User: An arginine sits on a beta strand beside hydrophobic helix residues in the target, the Halobacterial output domain-containing protein from Halorubraceae. How does this nanobody meet that site?

Target: MSKYSVQIVRRVAEKEGVHPTELDDTLGDVVDPDALDQLMMSLERNQRDSVGALRFEFCGYTARVSAAGDIDIQ

Starting nanobody: QVQLQESGGGLVQAGGSLRLSCAASGRTISTYDMGWFRQAPGKEREFVAAISSNGKLTYDADSVKGRFAISRDNAKNTVYLQMNSLKPEDTAVYYCAAKRAGDFLMRESNVDYWGQGTQVTVSS

Co-folded model of the target and the binder:
């Protein structure tokens, strides 16, 4: 499990009130965890890209990962 | 080969909205990451937004954060850019872009195919 994917899964499981293994959806079916980590590494190392955040839907929530690495689940 | 044709540009007042479309032909875009760039007069072309080949991951430039939304419709081989809360600073020629899908951010240097561009003009 990648750095960001682990945190996202945990945060969604907390909102659902279940253990992460009990989530009905698999994050890997939404976004490749390794690709997410590679994209975030690029954002963190290259401020000149001007990208503010990555966004995707998971388990009915909108996940947003900022260029600073902050995760927001809504 | 992939050919990209933008549409939906025009003149709009500040605060207004436009929806740009990019119709692709030649090949399906299902294996391409798609995006939008823009170029204002006298400036370099800059990244606006991108969407992954499966449509599930998006990212956008800070300058358009919260105002623009990229989407795609694989059945129509088309990509969209919904532009809301438009500002005079958004005035530019908007270009559709396609790159081979992968684990890297879309940048001007890694785009494989460009559209012809559509003009968006936002008046104050």
């Amino acid at each position: 499990m990648s750095k960001y994917s682990v945190q996202i899964v945990r945060r969604v499981a907390e909102k659902e009130g279940v253990h992460p293994t009990e989530l009905d959806d698999t994050l890997g079916d939404v976004v490749d965890p390794d690709a997410l980590d590679q994209l975030m590494m690029s954002l963190e190392r290259n401020q000149r890209d001007s990208v503010g955040a990555l966004r995707f839907e998971f388990c009915g929530y909108t996940a947003r990962v900022s260029a600073a690495g902050d995760i927001d689940i809504q | 080969q992939v050919q990209l044709q933008e549409s939906g540009g025009g003149l709009v007042q500040a605060g207004g909205s436009l929806r740009l479309s990019c119709a692709a032909s030649g090949r399906t875009i299902s294996t391409y990451d798609m995006g939008w760039f823009r170029q204002a007069p006298g400036k370099e072309r800059e990244f606006v937004a991108a969407i992954s080949s499966n449509g599930k991951l998006t990212y956008d430039a800070d300058s358009v954060k919260g105002r623009f939304a990229i989407s795609r419709d694989n059945a129509k081989n088309t990509v969209y850019l919904q532009m809301n809360s438009l500002k005079p600073e958004d005035t530019a020629v908007y270009y559709c872009a396609a790159k081979r899908a992968g684990d890297f951010l879309m940048r001007e240097s890694n785009v494989d195919y460009w559209g012809q561009g559509t003009q968006v003009t936002v008046s104050s």

Reply: All structures and binding outcomes here are computed, not measured. Numbering runs sequentially along each chain. The nanobody's Thr58, Asp60 and Asp62 pair backbone to backbone with the target's Arg55, Gly52 and Ser50, while CDR3 lies against the target's Ala35 and Leu39.

User: What does changing the nanobody's serine 52 to asparagine do, in CDR2?

Reply: Predicted affinity is essentially unchanged. Neither side chain makes steady contact, and the starting design remains the parent sequence.

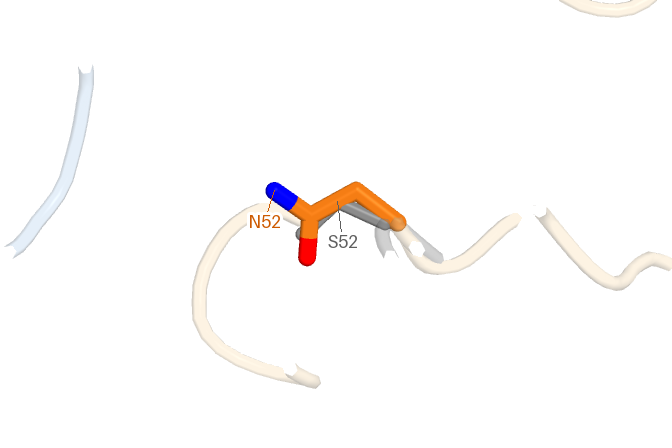
Serine 52 to asparagine, with old side chains gray, new ones orange and target residues blue, though none is close enough here. In every panel, a dashed line is a polar contact in that particular model; the discussion ignores those that don't recur across predictions.

User: And threonine 58 to tryptophan, with CDR3's phenylalanine 104 to leucine and leucine 105 to glutamate?

Reply: Predicted affinity falls sharply, with no reliable placement. Leu105 touches the target's Leu39, Ser42 and Leu43, a largely greasy patch that may reject a charge.

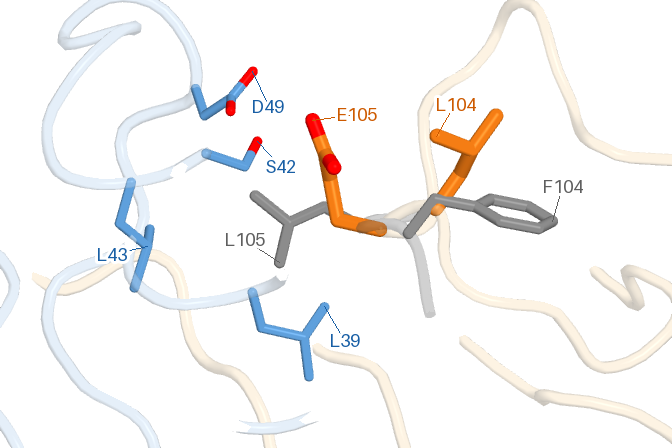
Substitutions at 104 and 105, overlaid on the earlier pose, near the target's Leu39 and Leu43.

User: Leucine 57 to serine, aspartate 103 to isoleucine and glutamate 108 to leucine?

Reply: This variant comes out far behind in the prediction, its position uncertain. Serine may be too small and polar to replace leucine against the target's Phe56.

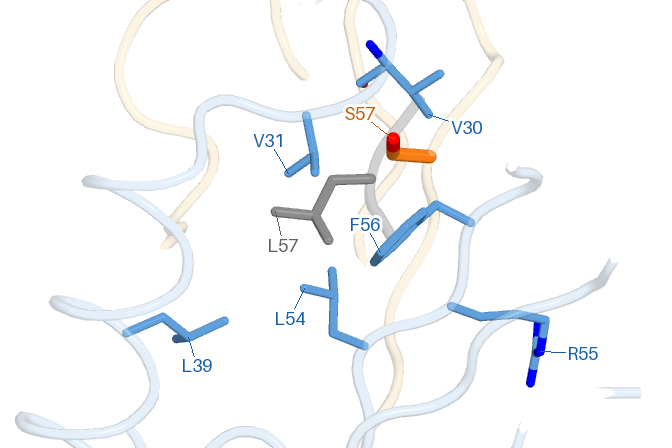
Leucine 57 to serine near the target's Phe56.

User: Asparagine 54 to isoleucine, leucine 57 to tryptophan and arginine 107 to glutamate?

Reply: The predicted effect is negative, and the docking is unresolved. Arg107 forms a salt bridge with the target's Asp49, which glutamate might repel, but no substitution is isolated.

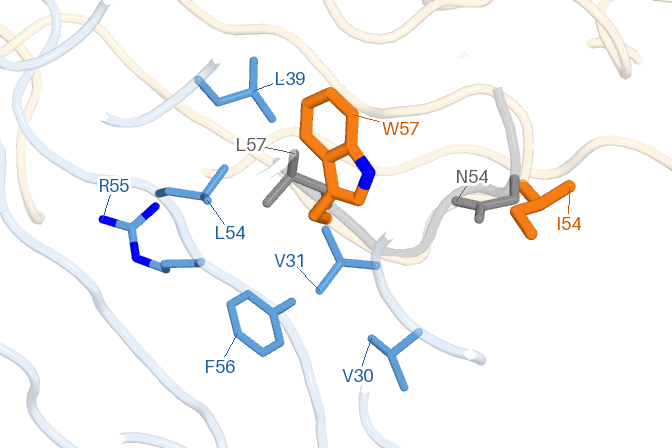
Substitutions at 54 and 57 near the target's Val30 and Phe56.

User: Serine 52 to asparagine, phenylalanine 104 to tyrosine and arginine 107 to serine?

Reply: Predicted affinity rises, making this the parent sequence. Tyr104 only grazes the target's Leu39, as phenylalanine does, but the nanobody's Leu57 now reaches that residue. The salt bridge from 107 and Asp60's backbone bond disappear, so the contacts explain the gain poorly.

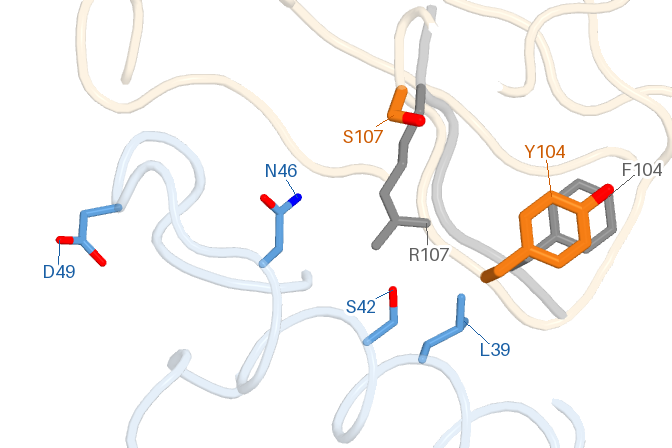
Substitutions at 104 and 107 near the target's Leu39 and Asp49.

User: Aspartate 103 to phenylalanine alone?

Reply: It comes out behind in the prediction. Both side chains touch the target's Ala35 and Gln38, and the nanobody's Asp60 even regains its backbone bond, leaving the decline unexplained.

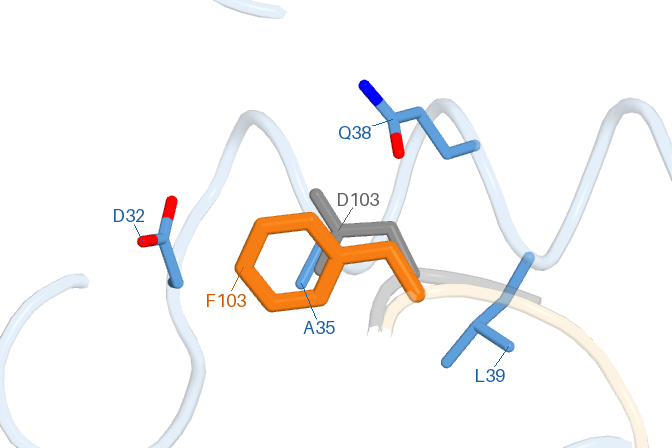
Aspartate 103 to phenylalanine beside the target's Ala35 and Gln38.

User: Tyrosine 59 to phenylalanine, in CDR2?

Reply: The predicted effect is positive, and the substitution is kept. The ring stays against the target's Leu54 and trades Val51 for Leu39, suggesting that these leucines prefer a neighbor without a hydroxyl. The nanobody's Leu57 shifts from the target's Leu39 to Val31 and Leu54, although Asp62 loses its hydrogen bonds.

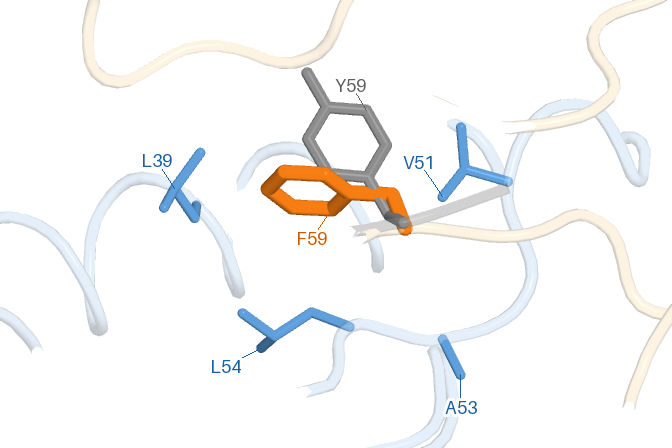
Tyrosine 59 to phenylalanine near the target's Leu39 and Leu54.

User: Phenylalanine 59 to isoleucine, tyrosine 104 to phenylalanine and methionine 106 to valine?

Reply: This variant comes out ahead in the prediction and becomes the parent sequence. The pose shifts, and Phe104 nestles among the target's Val31, Ala35, Leu36 and Leu39, a nonpolar pocket suited to a plain ring. Ile59 retains the target's Leu54, Val106 gains its Val51, and the nanobody's Asn52 and Asn54 hydrogen-bond to the target's Val30 backbone. The substitutions share the credit.

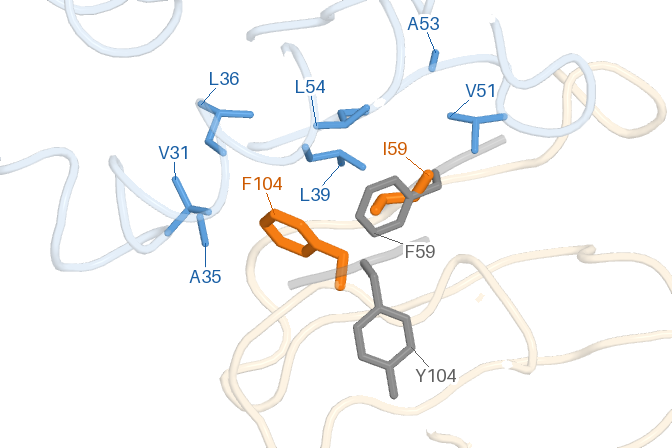
Substitutions at 59 and 104 among the target's Val31, Leu36, Leu39 and Leu54.

User: Asparagine 52 to serine, isoleucine 59 to tyrosine and arginine 100 to glutamate?

Reply: Predicted affinity falls steeply, and no dependable complex emerges. Serine may be too short to reach the target's Val30 backbone, while tyrosine returns a hydroxyl to nonpolar surroundings.

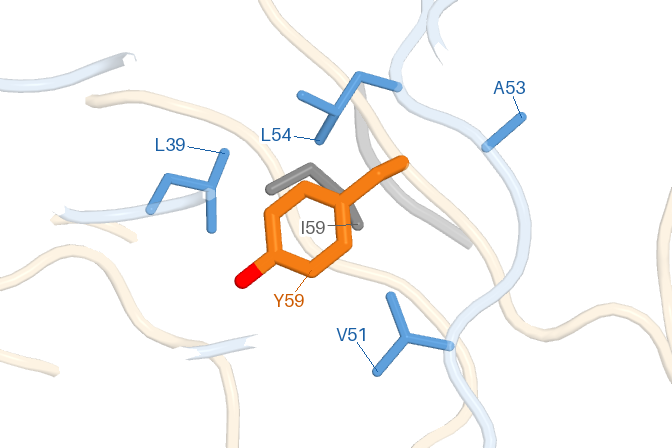
Isoleucine 59 to tyrosine near the target's Leu54.

User: Leucine 57 to tyrosine, phenylalanine 104 to tryptophan and valine 106 to arginine?

Reply: The predicted effect is strongly negative. Trp104 touches the target's Leu39 and Leu54 but misses the rest of the pocket, perhaps through bulk. Arg106 leaves the target's Val51 for Ser42 and Leu43, and both asparagine bonds to its Val30 vanish.

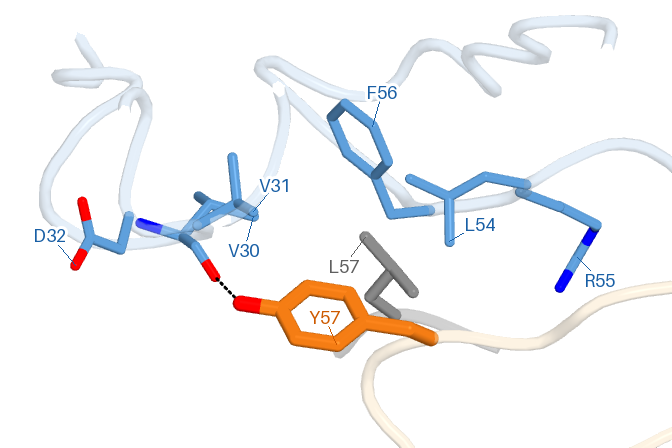
Leucine 57 to tyrosine near the target's Val31, Leu54 and Phe56.

User: Asparagine 54 to lysine, valine 106 to glutamate and serine 107 to tryptophan?

Reply: The prediction puts it far behind, without a trustworthy pose. Charges replace a neutral partner for the target's Val30 backbone and a hydrophobic partner for its Val51; either could be costly.

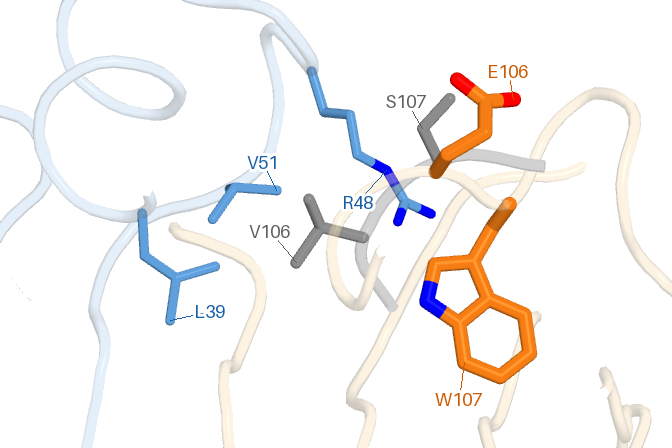
Substitutions at 106 and 107 near the target's Arg48 and Val51.

User: Aspartate 103 to glutamine, leucine 105 to valine and valine 111 to isoleucine?

Reply: Predicted affinity rises, and all are carried forward. None of these CDR3 positions holds the target steadily before or after, so any benefit may be indirect, through loop shape or reduced negative charge.

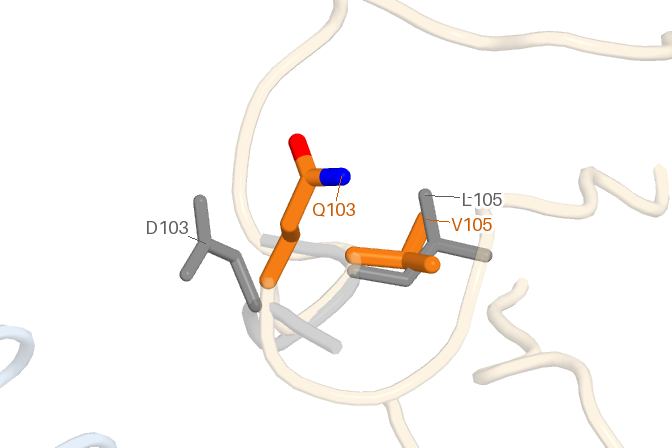
Substitutions at 103 and 105, with no target residue close enough to draw.

User: Asparagine 54 to glutamine, threonine 58 to alanine and phenylalanine 104 to tyrosine?

Reply: Predicted affinity drops heavily. Gln54 loses the bonds to the target's Asp29 and Val30 backbone, and Tyr104 retains only Leu39 of the pocket, possibly because its hydroxyl resists burial. Ala58 preserves the strand pairing.

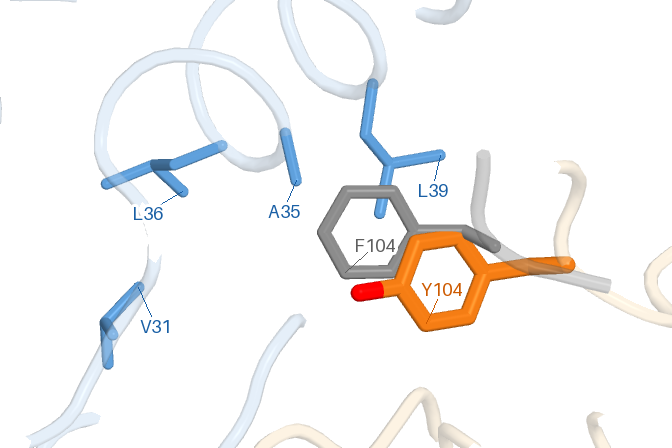
Phenylalanine 104 to tyrosine beside the target's Val31, Ala35, Leu36 and Leu39.

User: Leucine 57 to valine, threonine 58 to valine and isoleucine 59 to methionine?

Reply: It comes out well behind in the prediction. Val57 adds the target's Val30, Val58 leans on its Arg55, and Met59 adds its Leu39 and Val51. These broader contacts do not account for the large loss.

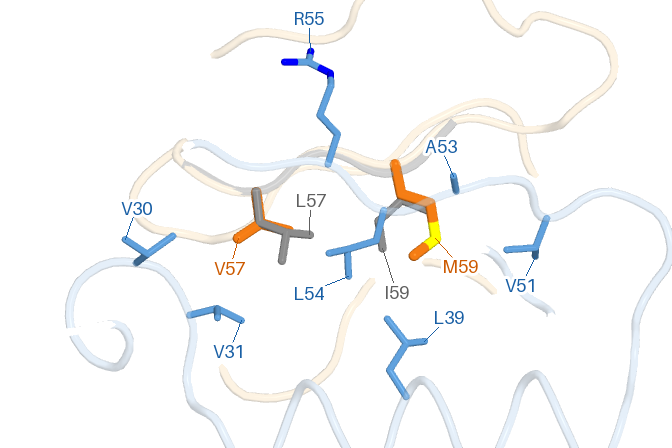
Substitutions at 57 and 59 near the target's Val31, Val51 and Leu54.

User: Lysine 56 to arginine, leucine 57 to tryptophan and threonine 58 to phenylalanine?

Reply: The predicted effect is severely negative. Arg56 bonds to the target's Asp29 backbone and Trp57 adds its Leu54, but the nanobody's Asn52 and Asn54 lose their hydrogen bonds. The extra bulk may displace CDR2.

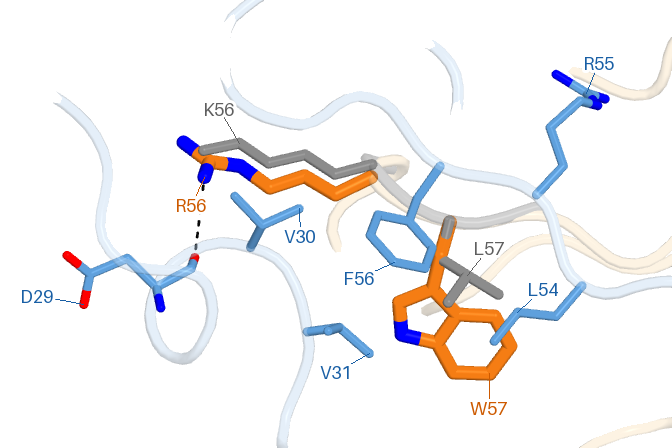
Substitutions at 56 and 57 near the target's Asp29, Val30 and Phe56.

User: Leucine 57 to threonine, threonine 58 to valine and glycine 102 to leucine?

Reply: Predicted affinity falls a long way. Thr57 bonds to the target's Val30 backbone while the nanobody's Asn54 lets go of it. Leu102 meets the target's charged Asp32, plausibly a poor match.

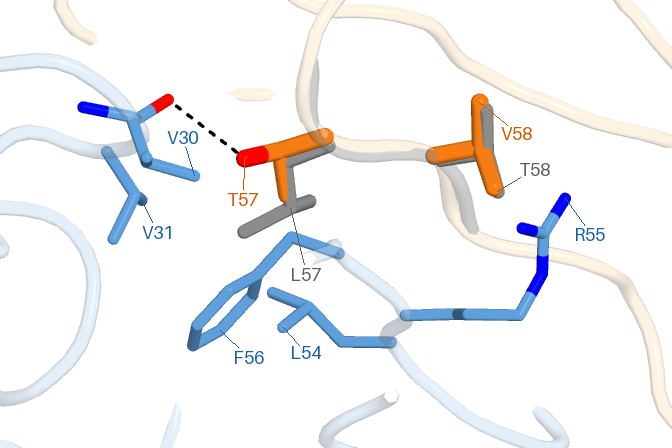
Substitutions at 57 and 58 near the target's Val30 and Arg55.

User: Asparagine 54 to tyrosine, lysine 56 to asparagine and leucine 57 to valine?

Reply: This variant trails badly in the prediction. Asn56 bonds to the target's Val30 backbone, but the nanobody's Asn52 releases it and Tyr54 finds no steady partner. Phe104 also slips from the target's Val31 toward Leu54.

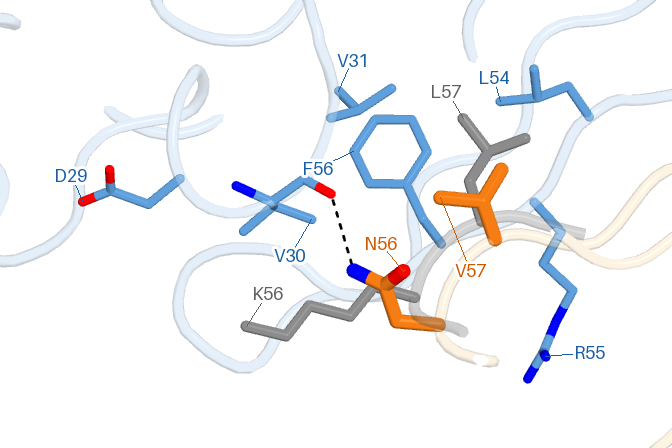
Substitutions at 56 and 57 near the target's Val30 and Val31.

User: Which design is best overall, and what does this target want?

Reply: The variant that introduces Gln103, Val105 and Ile111 leads, far ahead of the start in predicted affinity and with a confidently modelled interface.

Final sequence: QVQLQESGGGLVQAGGSLRLSCAASGRTISTYDMGWFRQAPGKEREFVAAINSNGKLTIDADSVKGRFAISRDNAKNTVYLQMNSLKPEDTAVYYCAAKRAGQFVVSESNIDYWGQGTQVTVSS

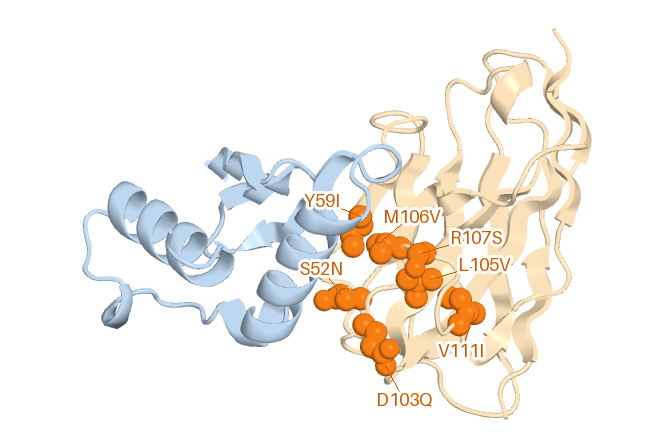
The final complex, target pale blue and nanobody pale orange, with side chains differing from the start as orange spheres.

The predictions favor nanobody residues 58, 60 and 62 pairing with the target's backbone from Ser50 to Arg55, and Asn52 and Asn54 bonding to its backbone around Val30. Hydrophobic side chains do the rest: Phe104 in the pocket by the target's Leu39, Leu57 against its Val31 and Phe56, Ile59 against its Leu54, and Phe47 and Val106 against its Val51.

They disfavor phenylalanine at 103 and a hydroxyl at 59. In this final pose, tyrosine or tryptophan at 104, charge at 106 and replacing Asn54, Leu57 or Thr58 also look best avoided, though that evidence comes only from combined substitutions.